# Design review: a minibinder against a bacterial DUF2087 protein

The starting design is a 94-residue minibinder that lays two helices against its target, a bacterial DUF2087 domain-containing protein. Every structure and outcome here is a computed prediction, not a laboratory measurement.

Target sequence: MSELIDEFDGILRWPKKRSDKEIVVQWLSTKFDFDKKYSESEVNEIINQHHSFADIALLRRELISRKYMLRKDDGSQYWKIDQ

Starting design: SLLEKELEKALLLYYIAKLRLVVKANFKKFVEEARKKGKSEKTIKKVKDEFIEIVHKTKKEWRKIKGLDEEKYEKILEESAKEQQEVAEKYLNQ

Folding the sequences together gives this model.
């Protein structure tokens, strides 16, 4: 955990292990509120605040593919879901 | 260009790493002094949260910089460190 996630800087790198990938994406999901709709730029800003390797698109895709979030087809709204 | 974008990313990541060292050092110093003065764990957590917000703000300001203007990155880092110290001093003197 501390090797992957810094208390001030967030996710330090995209890990190799599949289980570690799940850990960091789950942790990132906790930064989003239920019952709130986000624009893509708002999602990007939250991701930026919570990671250190400058790959917003990777992490945004992972939030969707792991079913922590959904979005409209046109990308105009994102929202958190309870798995 | 693709090369220029990669160099801008590398510079940003270099400064993010520097900021991590600065904020950890300032927070460690604060915690040591706070405990000597008998400050509560609630107060220590509050300062940690304020440092986190300063980190977010600093990263946001750096992302607005175009090109390889290292001096501007450094100035923003210095302002961030000063703000961290001011927050720490505020809570140590309550």
């Amino acid at each position: 955990m501390s090797e992957l996630i810094d208390e001030f800087d967030g996710i330090l790198r995209w890990p190799k292990k599949r289980s570690d990938k799940e850990i960091v994406v789950q942790w990132l999901s906790t930064k989003f509120d239920f019952d709130k709709k986000y624009s893509e730029s708002e999602v990007n800003e939250i991701i930026n605040q919570h990671h250190s390797f400058a790959d917003i698109a990777l992490l945004r895709r992972e939030l969707i593919s792991r079913k922590y979030m959904l979005r409209k087809d046109d990308g105009s709204q994102y929202w958190k879901i309870d798995q | 260009s693709l090369l220029e974008k990669e160099l801008e990313k590398a510079l940003l990541l270099y400064y993010i790493a520097k900021l991590r060292l600065v904020v950890k050092a300032n927070f460690k110093k604060f915690v040591e002094e706070a405990r000597k003065k008998g400050k509560s764990e609630k107060t220590i957590k509050k300062v940690k949260d304020e440092f986190i917000e300063i980190v977010h703000k600093t990263k946001k300001e750096w992302r607005k910089i175009k090109g390889l203007d290292e001096e501007k990155y450094e100035k923003i880092l210095e302002e961030s460190a000063k703000e961290q110290q001011e927050v720490a001093e505020k809570y140590l003197n309550q």

Binder residues V23 and F27 on helix 1 join K48, F51, I52 and V55 on helix 2 around F8, a loop residue of the target. Beside this cluster, binder R20, K24 and K48 form salt bridges with target D9, D6 and E7, respectively. Farther along, helix 1 meets target F53 and A54, while helix 2 meets target E45, N48, Q49 and H51.

## 1. K59E

Binder K59, on helix 2, hydrogen-bonds to the backbone of target H51. Per the prediction, K59E appears to compromise binding, and the starting design stays. The variant has no reliable pose. Glutamate cannot donate lysine's hydrogen bond and may be repelled by nearby target D9.

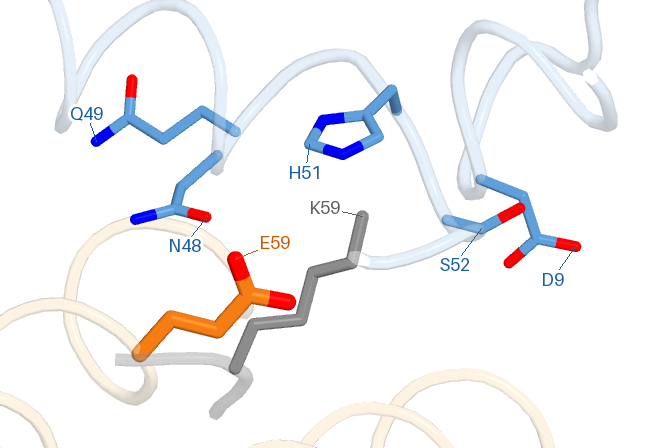
K59E, with the old side chain in gray, the new in orange, and target D9, N48, Q49, H51 and S52 in blue. Only one of the repeated predictions is pictured each time, with dashes for its possible hydrogen bonds; the text follows the consensus of the predictions, so the two can differ.

## 2. I16H

Binder I16, on helix 1, only grazes target D9 and S52. Judged against the running best, the I16H variant's predicted hold is far firmer, and the mutation is carried forward.

H16 rests against target S52, while binder K59 gains hydrogen bonds with target N48 and Q49. A compact polar ring probably suits this polar patch better than a branched hydrocarbon, and may let helix 2 settle closer.

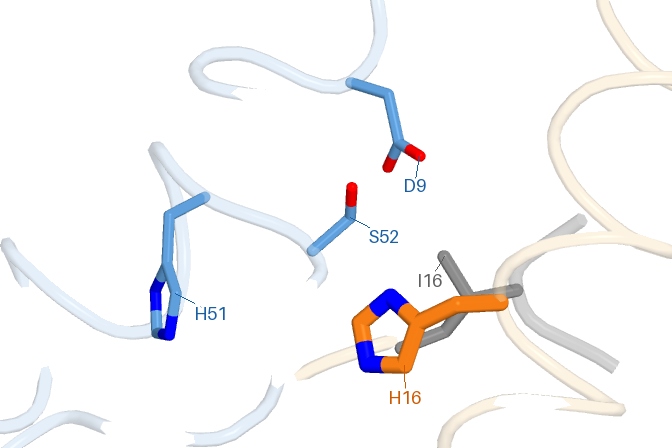
I16H beside target D9, H51 and S52.

## 3. V23A

Binder V23, on helix 1, lies against target F8. All told, the V23A variant is predicted to bind more strongly, and it becomes the running best.

Alanine still touches target F8, and binder K24 now does too. Binder H16 also gains a hydrogen bond to target D9. The smaller side chain may let the target's loop seat more deeply.

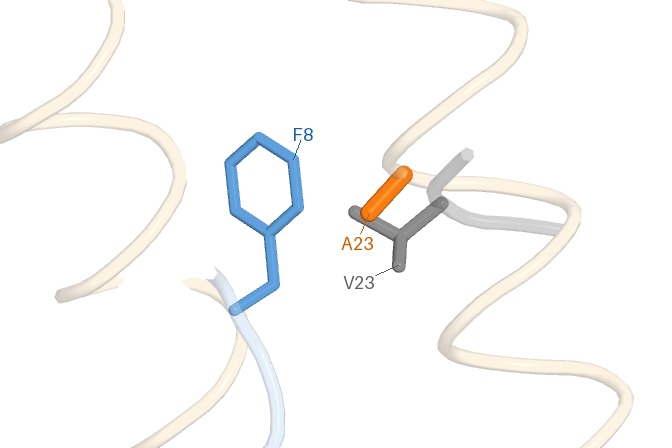
V23A beside target F8.

## 4. F51Q

Binder F51, on helix 2, also lines the pocket for target F8. The F51Q change seems to hurt predicted binding badly and is dropped.

Glutamine scarcely reaches the ring, binder K24 loses target F8, and binder H16 loses target D9. Replacing an aromatic wall with a polar amide likely leaves the whole loop less well seated.

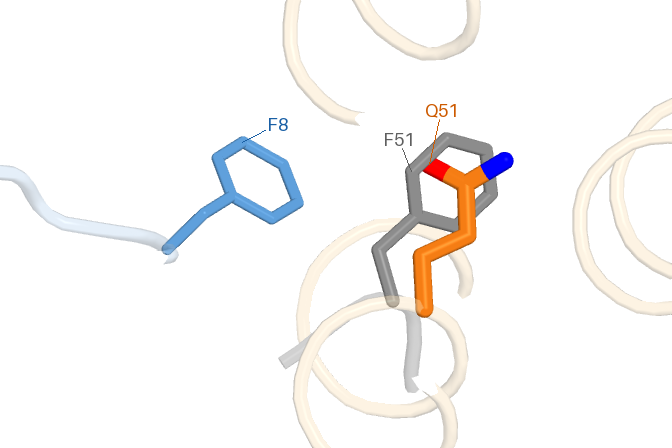
F51Q beside target F8.

## 5. A23Y

Binder A23 meets target F8 with just a methyl group for a side chain. In the A23Y variant, the modelled interaction is greatly weakened, so alanine stays.

Tyrosine touches target D6, F8 and D9 and hydrogen-bonds to D6. However, binder H16 loses target D9, and binder R20 loses target D6. The bulky ring seems to make its contacts by displacing more useful ones.

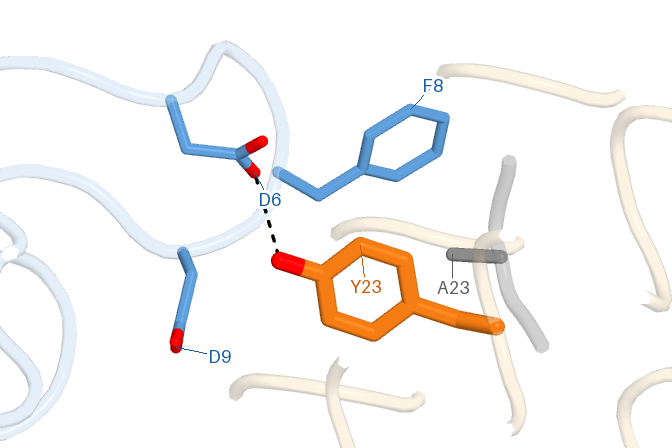
A23Y among target D6, F8 and D9.

## 6. R63S

Binder R63, on helix 2, forms a salt bridge with target E45 and leans on target N48 and I56. If we introduce R63S, we see much looser predicted binding, so arginine stays.

Serine only brushes target N48, and binder H56 loses target H50. Serine probably lacks both the reach and the charge this site needs.

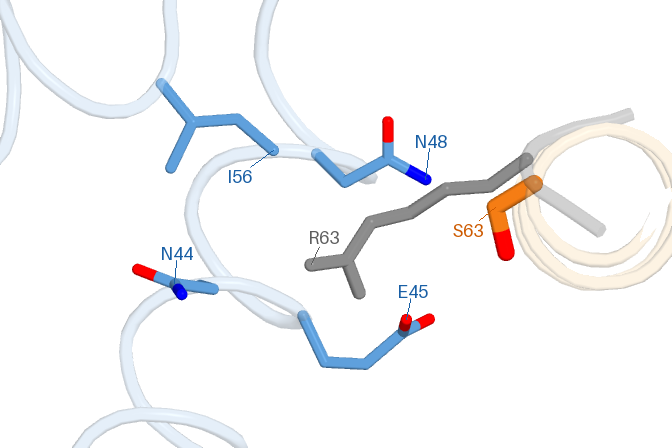
R63S near target N44, E45, N48 and I56.

## 7. R63E

This mutation reverses the charge of binder R63, the partner of target E45. Per the prediction, R63E appears to compromise binding severely, and it is not kept. No dependable pose emerges, but repulsion between the new carboxylate and target E45 is a plausible cause.

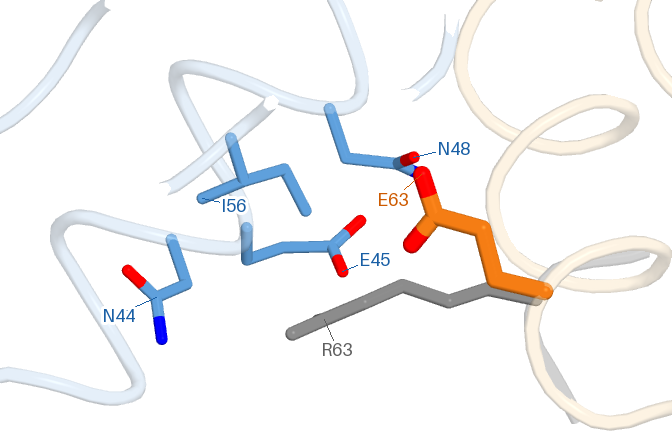
R63E laid onto the earlier design's pose, near target N44, E45, N48 and I56.

## 8. R20K

Binder R20, on helix 1, pairs with target D9 and also touches target D6 and L12. Judged against the running best, the R20K variant's modelled hold is far looser, and it is set aside.

Lysine keeps the charge but only skims all three residues, and binder H16 sits less closely against target D9. Arginine's longer reach and flat guanidinium group likely matter here.

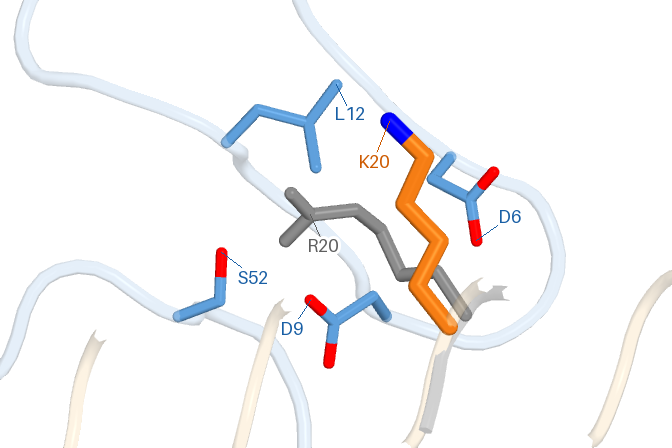
R20K near target D6, D9, L12 and S52.

## 9. K59R

In the running best, binder K59 hydrogen-bonds to the backbones of target D9, Q49 and H51 and forms a salt bridge with D9. Its own backbone bonds to target N48. All told, the K59R variant is expected to bind far more weakly, so lysine stays.

Its placement on the target is uncertain. Since glutamate also fares worse, the site probably needs lysine's compact ammonium group, which fits among backbone carbonyls where guanidinium may not.

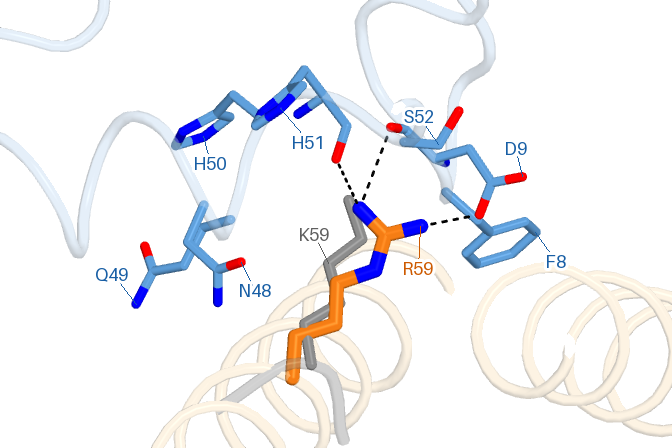
K59R among target F8, D9 and N48 through S52.

## 10. F27W

Binder F27, on helix 1, sits against target F8. The F27W change seems to hurt predicted binding considerably and is dropped.

Tryptophan still touches target F8, but binder K24 no longer does, and binder H16 loses target D9. The larger ring may prop the loop out of its pocket.

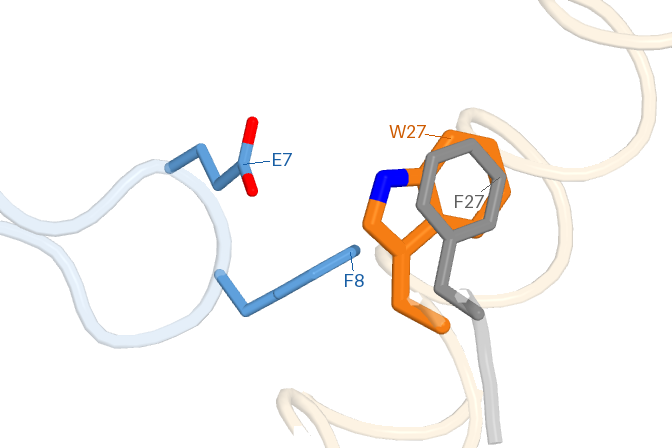
F27W beside target E7 and F8.

## 11. H16K

Binder H16 hydrogen-bonds to target D9 and nestles against both it and target S52. In the H16K variant, the computed interaction is greatly weakened, so histidine stays.

There is no trustworthy pose to inspect. A flexible lysine may fail to match the ring's fit, or may crowd positive charge near binder R20 and K59.

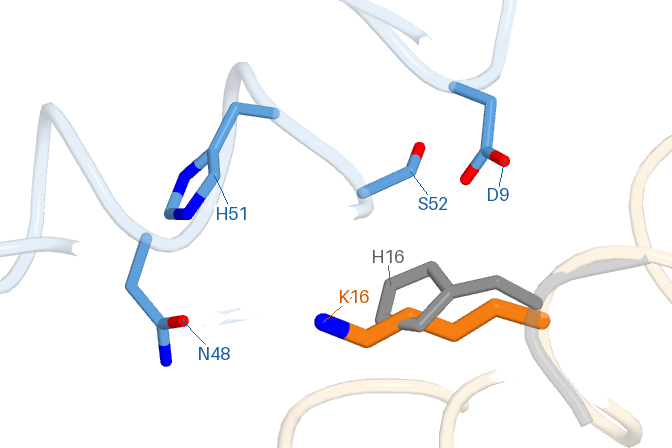
H16K near target D9, N48, H51 and S52.

## 12. R63K

Binder R63 spans target E45, N48 and I56, and lysine offers the same charge on a shorter side chain. If we introduce R63K, we see much looser predicted binding, and the running best stands.

Lysine makes no salt bridge and only faint contact with target N48 and I56. Taken with serine and glutamate, this suggests that arginine's length and shape are needed along with its charge.

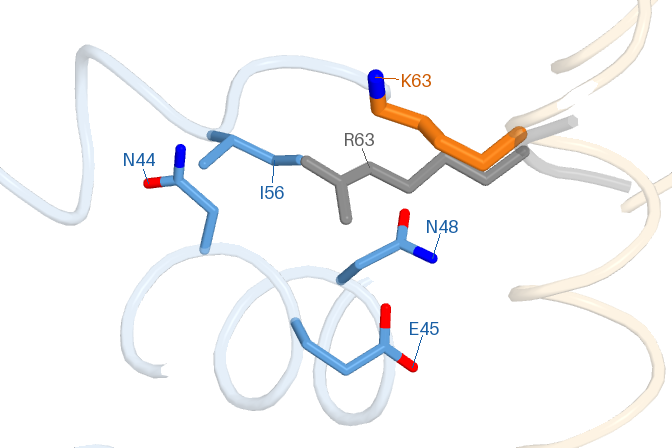
R63K near target N44, E45, N48 and I56.

## 13. L12I

The binder's own L12, on helix 1, lightly brushes target A54. Per the prediction, L12I appears to be neutral, and it is not carried forward. Isoleucine sits more snugly against target A54, but this small peripheral contact apparently adds little.

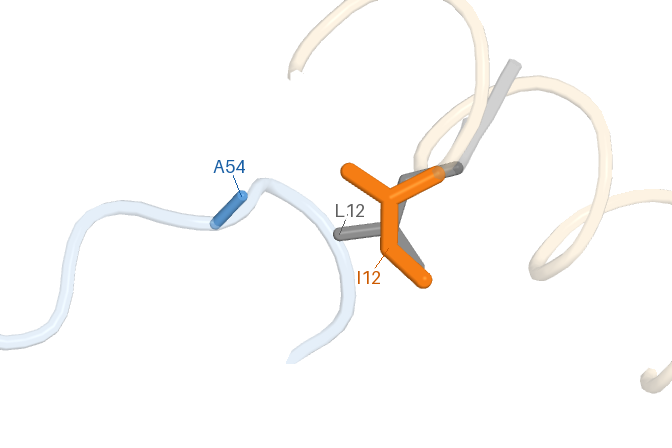
Binder L12I beside target A54.

## 14. L13A

Binder L13, on helix 1, rests on target F53. Judged against the running best, the L13A variant's predicted hold is looser, so leucine stays.

Alanine hardly reaches target S52 and F53. Binder H16 trades target D9 for a hydrogen bond to the backbone of target H51, and binder K59 loses its packing against D9. Leucine's hydrophobic bulk likely helps keep helix 1 aligned.

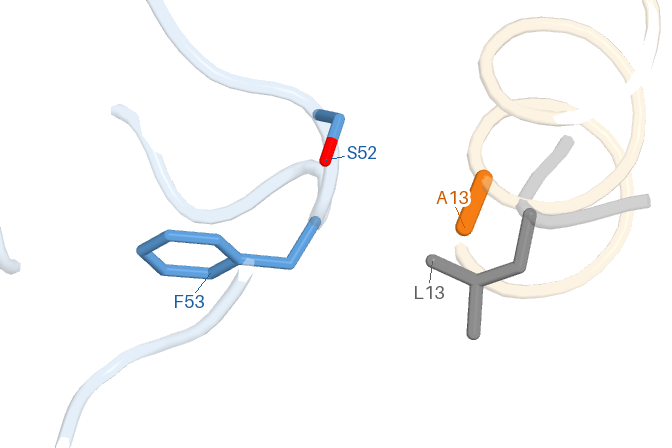
L13A beside target S52 and F53.

## 15. R20M

Binder R20, which touches target D6, D9 and L12, is exchanged for a long, uncharged side chain. All told, the R20M variant is predicted to bind far more weakly and is discarded.

Methionine contacts only target D9, with no salt bridge, and binder H16 loses that residue. Alongside R20K, this implies that neither a long chain nor a positive charge is enough alone.

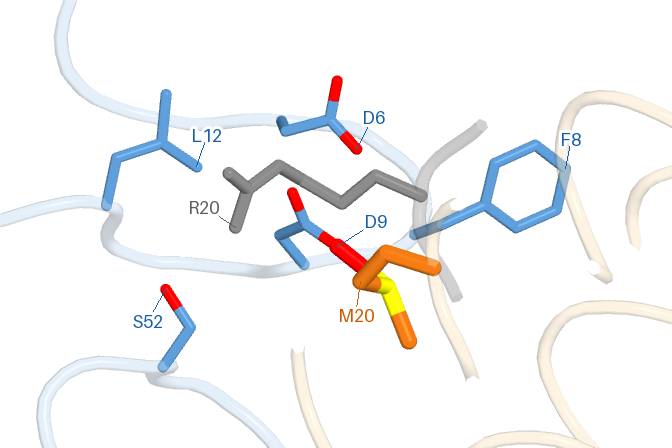
R20M near target D6, F8, D9, L12 and S52.

## 16. H16F

Binder H16 presents a polar ring to target D9 and S52, whereas phenylalanine presents a nonpolar one. The H16F change seems to hurt predicted binding sharply, so histidine stays.

The variant finds no convincing pose. Histidine outperforms isoleucine, lysine and phenylalanine, probably because it alone combines a compact ring with hydrogen bonding.

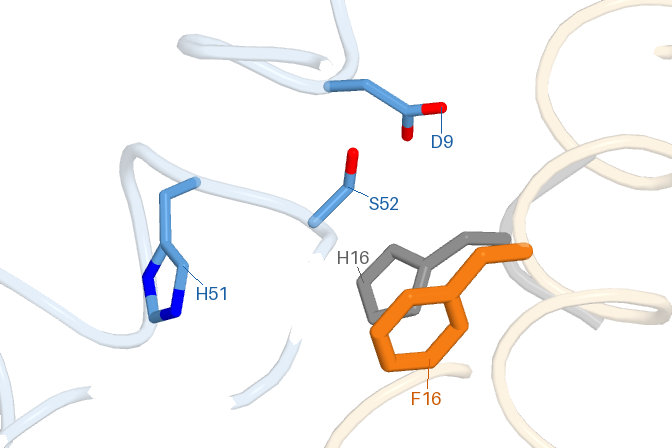
H16F near target D9, H51 and S52.

## 17. E32K

Binder E32, on helix 1, has no consistent contact with the target. In the E32K variant, the predicted interaction is preserved, and the running best stands. Lysine has no lasting contact either, which likely explains why reversing this charge matters so little.

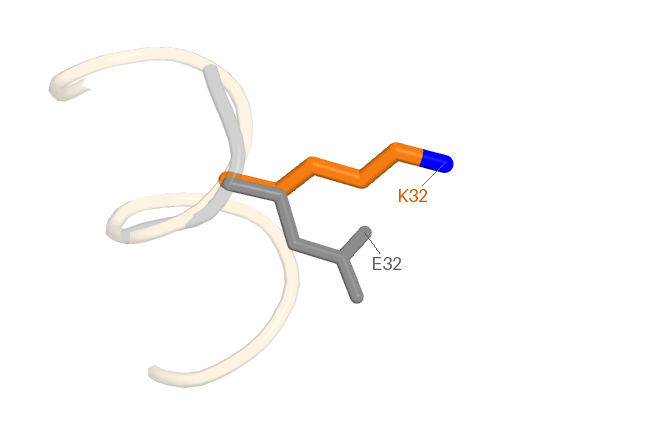
E32K, with no target residue close enough to draw.

## The final design

The best design carries I16H and V23A. Its interface is modelled with confidence, and it is predicted to bind far better than the starting design.

Final design: SLLEKELEKALLLYYHAKLRLVAKANFKKFVEEARKKGKSEKTIKKVKDEFIEIVHKTKKEWRKIKGLDEEKYEKILEESAKEQQEVAEKYLNQ

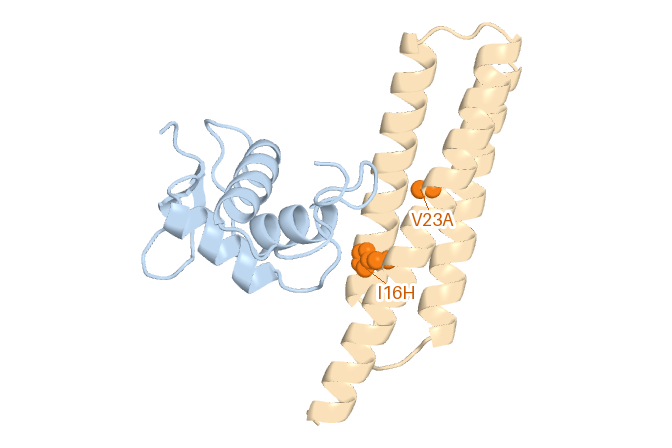
The final complex, with the target in pale blue, the binder in pale orange, and the side chains from I16H and V23A as orange spheres.

## What this target wants

The predictions favor a closely fitted hydrophobic pocket around target F8, lined by binder A23, F27, F51, I52 and V55. Position 23 does best small, and positions 27 and 51 as phenylalanine. Extra bulk at 23 or 27, or a polar amide at 51, carries a large predicted cost. Away from this pocket, binder L13 offers useful hydrophobic cover for target F53.

On the polar surface, they favor specific shapes: binder H16, R20 and K59 converging on target D9, and binder R63 reaching target E45. Binder K24 and K48 pair with target D6 and E7, though neither is tested by mutation. The hydrogen bond from binder H16 to target D9 is worth watching, since many of the weaker variants lose it.

Binder positions 12 and 32 each tolerate the one mutation tried. The predictions argue against replacing the histidine at 16, reversing the charge at 59 or 63, removing it at 20 or 63, or treating lysine and arginine as interchangeable at 20, 59 and 63.